# A nanobody against a RelE/ParE family toxin

The site on this target posed a problem of mixed chemistry. Methionine and phenylalanine side chains offered nonpolar surface to cover, but a serine and a threonine lay among them, and covering a hydroxyl group is costly unless it keeps a hydrogen-bonding partner. The target was a type II toxin-antitoxin system RelE/ParE family toxin from Sphingosinicellaceae, possibly one domain of it, and the binder was a 121-residue nanobody. Each structure and effect below came from computer prediction of the interface, not from measurement.

Target sequence: MPRLRLTAATRRDLDAIYDHGFVTFGQATADRYAAMLVATAQSLLAFPLMGPEVPGRNPPLRRFSAESHVIYYRPDADGILVTRVLHARMATRGRV

Starting nanobody: QVQLQESGGGLVQAGGSLRLSCAASGRTFSILNMGWFRQAPGTEREFVAAINWIVGITYYADSVKGRFTISIDKAKNTVYLQMNSLKPEDTAVYYCAAGVELSSGRKEYYWGQGTQVTVSS

The two are predicted to dock like this:
Amino acid sequence: MPRLRLTAATRRDLDAIYDHGFVTFGQATADRYAAMLVATAQSLLAFPLMGPEVPGRNPPLRRFSAESHVIYYRPDADGILVTRVLHARMATRGRV
Amino acid sequence: QVQLQESGGGLVQAGGSLRLSCAASGRTFSILNMGWFRQAPGTEREFVAAINWIVGITYYADSVKGRFTISIDKAKNTVYLQMNSLKPEDTAVYYCAAGVELSSGRKEYYWGQGTQVTVSS
């Protein structure tokens, strides 16, 4: 049975995203955004090839943009492991 | 257990449009996700578009955003891919994919046989 697994770092990323959304836009908006991120991760579990590979990573790391954030994940025999969820602006800063 | 039947492929001139369809059929199941992938000769299969069936969120590869639109007809268990402003680079075999939940609660993933899309210059 393929499984969606999250690193400790990912769990912290998601908590911070929710808290920011709650404070900035209120509970309804934060709940909808969190549900969108979960739905996206489930789609990646179903179709691990949706996200392109991040160049130069071993084992292969993939990424997928979901609104303002980028989900980083590794497909494996057990499903996918989500390693980080970073704001899109933060996700591009380390590539230069 | 579940079959995916694609249709709508063919030959079209650059700048033209095609609409692909993929119907899911079989014994008791619920669709969770459907999507489209493509593969040109000598390349790996690449993601084109997907839709989360329950929530309705759509996803697109950057190379097709603004030109392709994924949509569904839940009553017919069918996903569509409207392909506009086609380019020779879109030439590929297009595969339908579906993630489903069976009556047992087991989640399974299916691929269609593929349909050829050829875009001539």

Numbering runs sequentially along each chain, without an antibody scheme. Every change was made to the nanobody and compared with the incumbent, the best design up to that point. Both chains had a phenylalanine numbered 47.

## The flanks, reached by CDR2 and CDR3

The first design, R106E, ranked about level with the starting nanobody, which remained the incumbent. In CDR3, R106 had rested against the target's M1, whereas the glutamate only grazed it. Reversing the charge and loosening the contact made little difference, suggesting that this spot contributed little.

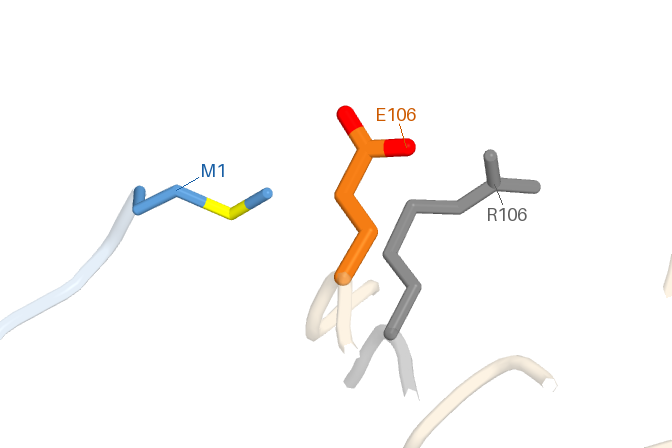
R106E beside the target's M1, with the old side chain in gray, the new one in orange and target residues in blue. The close-ups each come from a single predicted structure, whose polar contacts are dashed; the description keeps to bonds found in a majority of the models.

I57Y, in CDR2, left predicted binding essentially unchanged and was not kept. The isoleucine had lain against the target's helical M36, and the tyrosine covered both M36 and A39. Either side chain offers nonpolar surface to a methionine, and the extra reach brought no evident benefit.

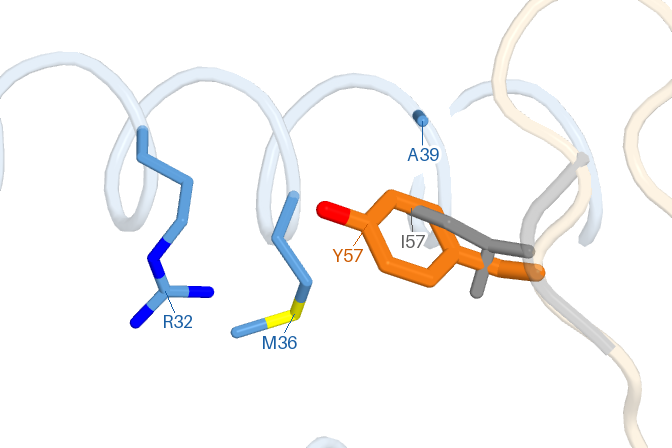
I57Y with the target's R32, M36 and A39.

A design pairing I57N with A98P ranked far worse. I57 had contacted the target's M36, and A98 in CDR3 had just brushed target F47, but the variant could not be placed with confidence. Asparagine is a poor match for methionine, and proline restricts the backbone, so either change could have been responsible.

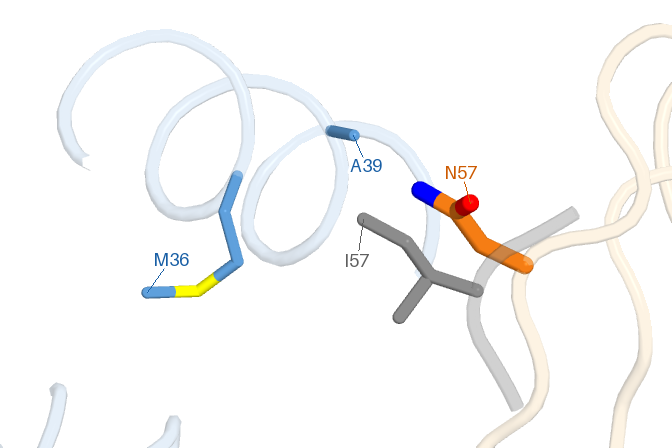
I57N with the target's M36 and A39.

Y109F made no appreciable difference to the ranking, and tyrosine stayed. This CDR3 ring had touched the target's P2 and A46, and without its hydroxyl it lay against target F47 instead. One nonpolar contact apparently served as well as another.

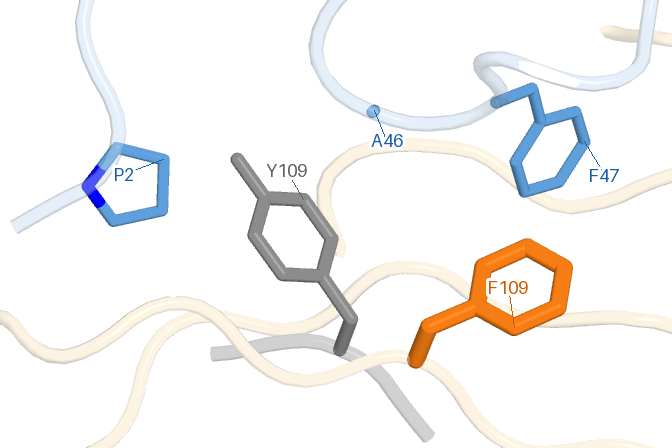
Y109F with the target's P2, A46 and F47.

## Around the target's S43, A46 and F47

N33V, in CDR1, was predicted to boost binding and became the incumbent. The asparagine had hydrogen-bonded to the target's S43 while touching its A46 and F47. Valine kept those two nonpolar contacts, and the nanobody's N52 and Y59 took over bonding to S43. Y59 gave up its hydrogen bonds to target T40, while nanobody L32 gained contact with A46 and nanobody A50 left target F47. A compact hydrocarbon probably suited this spot because neighbours could satisfy the serine.

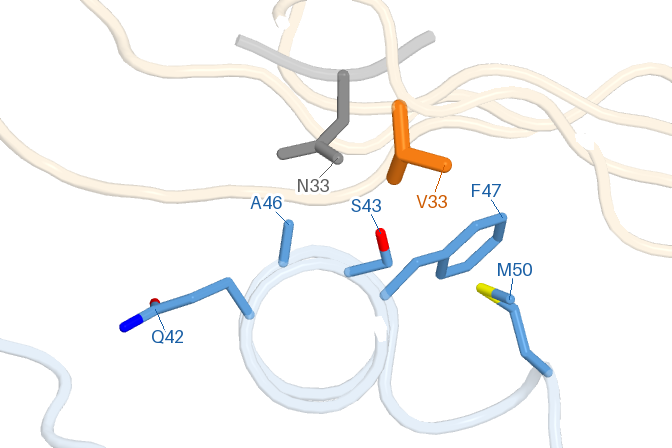
N33V with the target's Q42, S43, A46, F47 and M50.

With A98F, the design ranked worse. The alanine had been at the very edge of contact with target F47, and the phenylalanine found no consistent partner on the target. The contacts offered little explanation, although the ring may have disturbed CDR3.

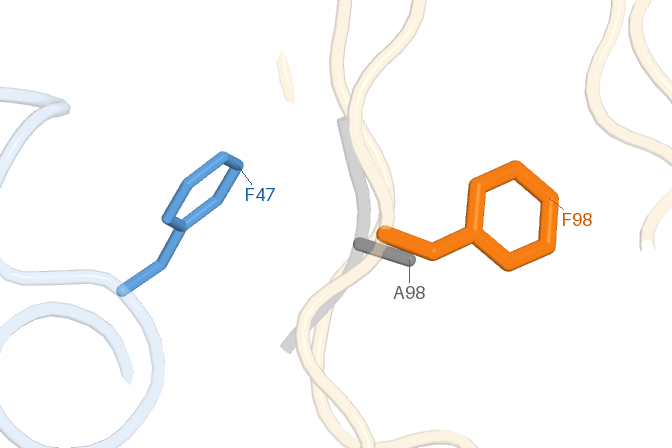
A98F near the target's F47.

Y59G was predicted to diminish binding greatly. The CDR2 tyrosine had spanned the target's T40, S43, M50 and F64 and hydrogen-bonded to S43. With glycine, no reliable binding arrangement emerged. Removing the side chain presumably took away a central support, and may also have loosened the backbone.

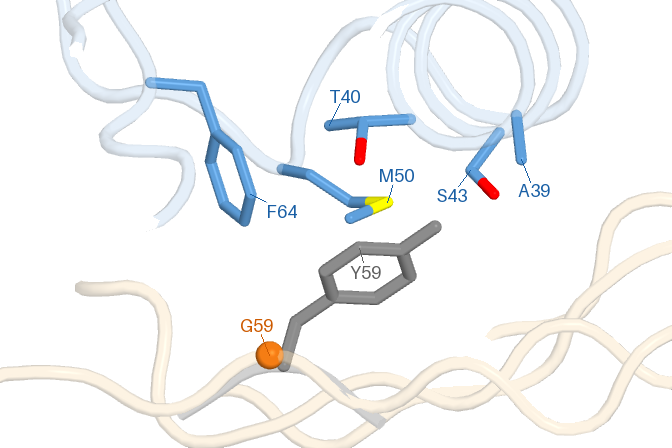
Y59G, with the variant laid onto the earlier design's pose, beside the target's T40, S43, M50 and F64.

Y59M also ranked worse, by a smaller margin. Methionine still reached the target's S43, M50 and F64, but lacked tyrosine's T40 contact and hydrogen bond. Elsewhere, nanobody Y109 gained a bond to the backbone of target L45, while L32, A50 and Y109 each lost a contact. A flexible nonpolar chain seemed to do only part of the tyrosine's job.

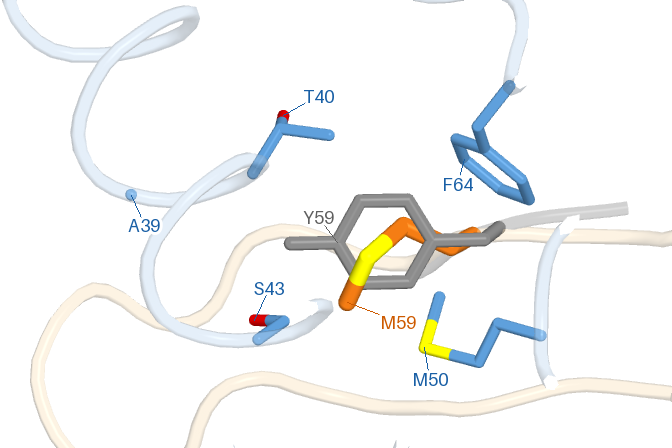
Y59M with the target's T40, S43, M50 and F64.

Predicted binding diminished with L32N, so the N33V design remained the incumbent. The CDR1 leucine had sat against the target's A46, which asparagine scarcely reached. A polar amide was probably a poorer cover for the alanine's methyl group.

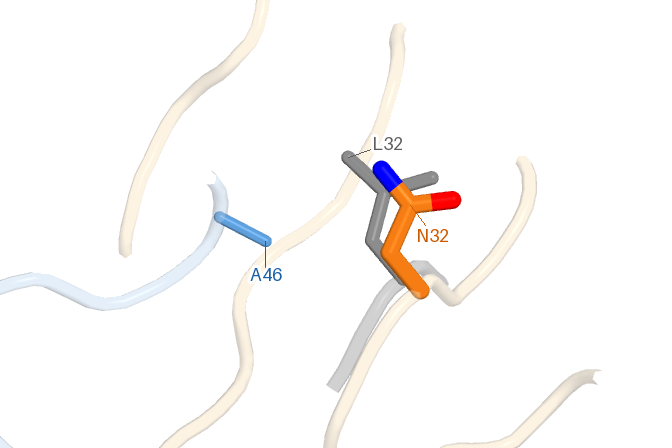
L32N beside the target's A46.

G99F and Y109H, made together in CDR3, ranked better, and both joined V33 in the new incumbent. Glycine had hardly met the target's A46, but phenylalanine lay against both A46 and P2. Y109 had by then been touching target F47 and P48, and histidine kept the F47 contact while hydrogen-bonding to the A46 backbone. Nanobody V33 gained contact with S43, although its L32, F37 and F47 lost their contacts with target A46, L49 and F64, respectively. Added nonpolar cover and the new bond were both plausible contributors, but neither change was tried alone.

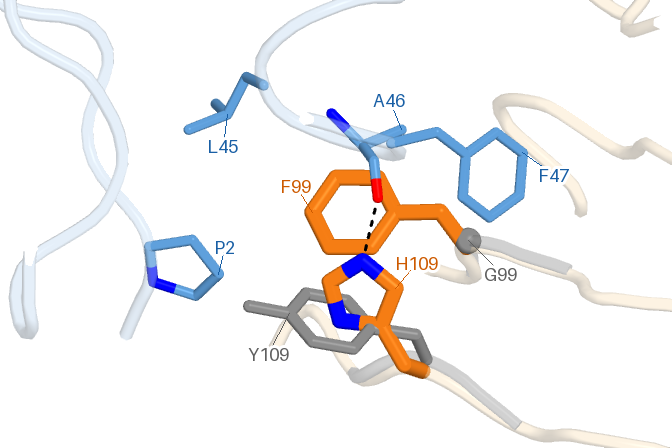
G99F and Y109H, with the old binder laid onto the new pose, beside the target's P2, L45, A46 and F47.

Combining A97Y with H109Y produced a design that ranked far worse. A97, at the base of CDR3, had touched target F47, and tyrosine added contact with A46 and a bond to its backbone. Y109 exchanged histidine's contacts for the target's P2 and A46 and a bond to the L45 backbone. Nanobody Y59 and F99 gained interactions too, so the contacts did not explain the drop. Two larger rings near F99 may have crowded the loop.

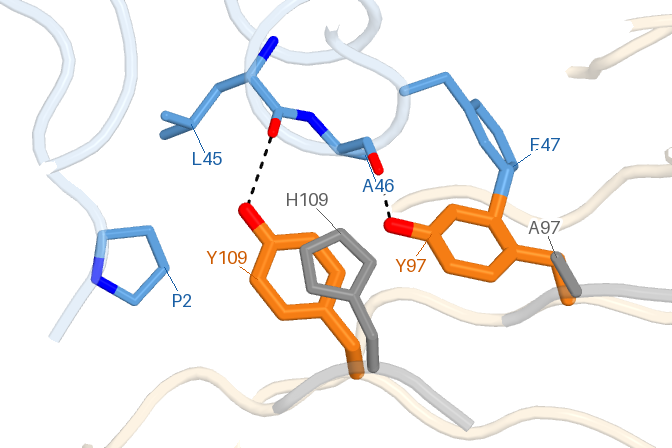
A97Y and H109Y with the target's P2, L45, A46 and F47.

## The M36 to F64 surface and the N-terminal edge

Y59L was predicted to diminish binding. Leucine retained the target's M50 and F64 but lost T40 and S43, including the hydrogen bond. New contacts from the nanobody's F47, V55 and F99 did not compensate. As with methionine, covering the nonpolar part alone appeared insufficient.

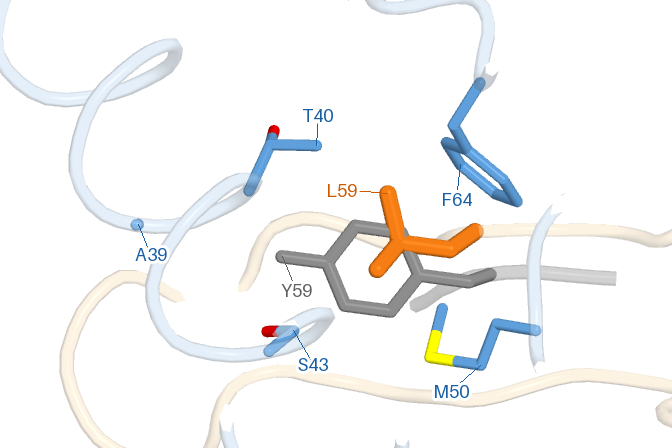
Y59L with the target's T40, S43, M50 and F64.

The R106F design ranked much the same as the incumbent, which kept its arginine. Both side chains leaned on the target's M1. With positive, negative and aromatic residues performing alike here, the position seemed largely indifferent to chemistry.

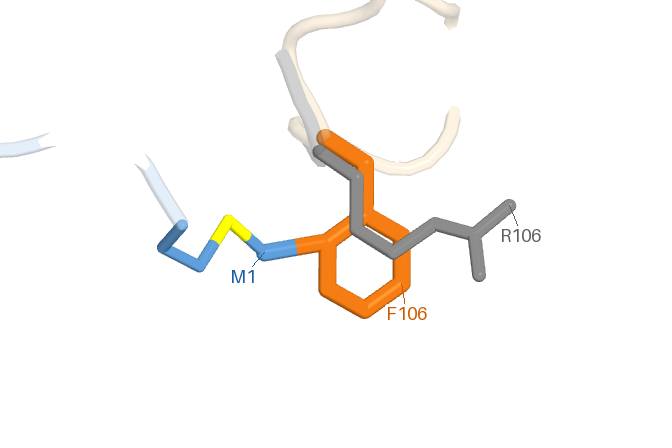
R106F beside the target's M1.

N52D together with I57F, both in CDR2, was predicted to diminish binding sharply. N52 had hydrogen-bonded to the target's S43 and the backbone of A39, whereas aspartate made neither bond and only skimmed S43. F57 extended isoleucine's M36 contact to A39, and nanobody Y59 gained a bond to the target's T40 backbone. Aspartate cannot donate a hydrogen bond to a backbone carbonyl as asparagine can. That and the earlier tolerance of tyrosine at 57 made N52D the likelier cause, though it was not isolated.

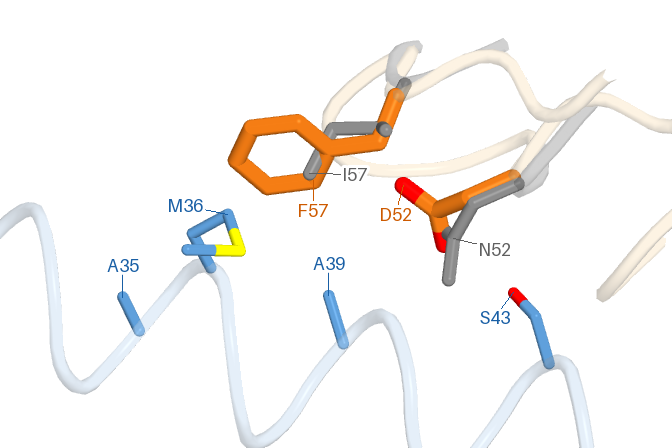
N52D and I57F with the target's A35, M36, A39 and S43.

## Along the target's helix, from F47 to M36

A97W ranked far worse. Alanine had fitted against target F47, but with tryptophan the complex had no dependable predicted arrangement. Together with the design containing A97Y, this suggested little room for a ring at position 97.

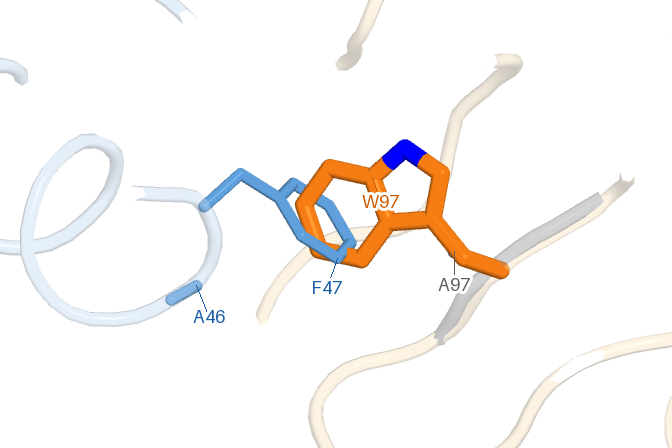
A97W, with the variant laid onto the earlier design's pose, beside the target's A46 and F47.

A large fall in predicted binding followed V33P with F99E. Proline kept valine's contacts with the target's S43, A46 and F47, while glutamate kept A46 but lost phenylalanine's contact with P2. Nanobody F47 regained target F64, and Y59 regained its bonds to target T40. A charge against nonpolar surface or a constrained CDR1 backbone could each have been costly, and the pair did not distinguish them.

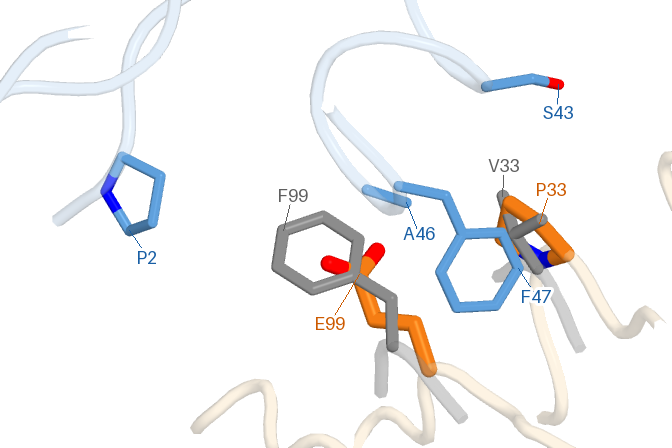
V33P and F99E with the target's P2, S43, A46 and F47.

H109E had no clear effect on the ranking, and histidine was retained. Glutamate still touched target F47 but lacked the hydrogen bond to the A46 backbone. That bond therefore looked dispensable, hinting that F99 had mattered more in the earlier paired gain.

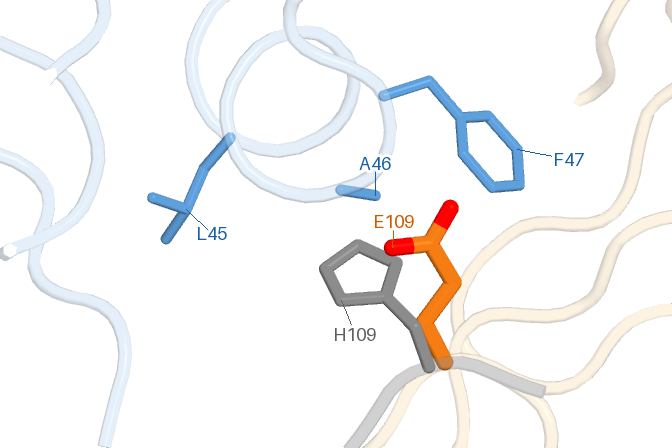
H109E with the target's L45, A46 and F47.

The design with V33H ranked worse. Histidine matched valine's contacts with the target's S43, A46 and F47 and added a hydrogen bond to S43. However, nanobody N52 lost both its bonds, and I57 lost target M36. The larger polar ring may have competed for the serine and displaced CDR2.

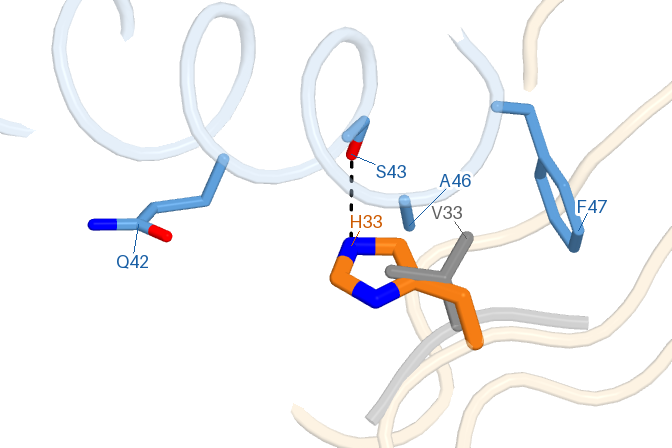
V33H with the target's Q42, S43, A46 and F47.

I57W was predicted to diminish binding and was not adopted. Tryptophan touched the target's M36 just as isoleucine had, so the contacts left the result unexplained. Since tyrosine had been tolerated, the larger double ring may have exceeded the available room.

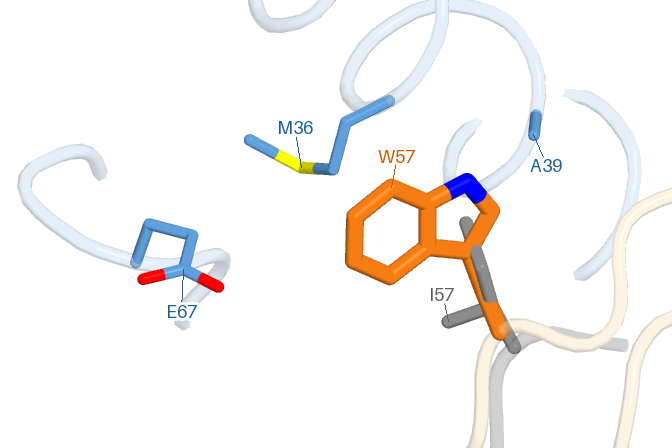
I57W with the target's M36, A39 and E67.

## What this target wants from a binder

The best design overall carried N33V, G99F and Y109H. It ranked far better than the starting nanobody, and its interface was predicted with moderate confidence.

Final nanobody: QVQLQESGGGLVQAGGSLRLSCAASGRTFSILVMGWFRQAPGTEREFVAAINWIVGITYYADSVKGRFTISIDKAKNTVYLQMNSLKPEDTAVYYCAAFVELSSGRKEHYWGQGTQVTVSS

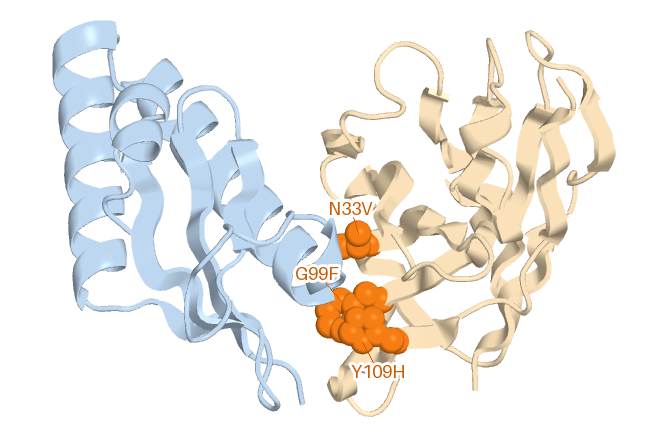
The whole final complex, with the target in pale blue, the binder in pale orange and side chains that differ from the start as orange spheres.

The predictions favored close nonpolar cover around the target's A46 and F47: a compact valine at nanobody position 33, a small alanine at 97 and, probably, a phenylalanine at 99 reaching target P2. The nanobody's framework F37 and F47 contacted target F47 and M50, respectively, but were never varied.

In CDR2, the predictions favored tyrosine at 59, whose ring and hydroxyl served both the target's M50 and F64 and its polar S43. They also appeared to favor asparagine at 52, bonding to target S43 and the A39 backbone. Isoleucine or tyrosine at 57 sufficed against target M36, while 106 and 109 tolerated varied side chains.

The predictions argued against bulky rings at nanobody positions 97 and 98, histidine at 33, tryptophan at 57 and replacing Y59 with a side chain lacking its ring and hydroxyl. Asparagine at 32 was disfavored where leucine had covered target A46, and so were the paired changes that placed an acid at 52 or 99. Extra contacts alone did not reliably improve predicted binding.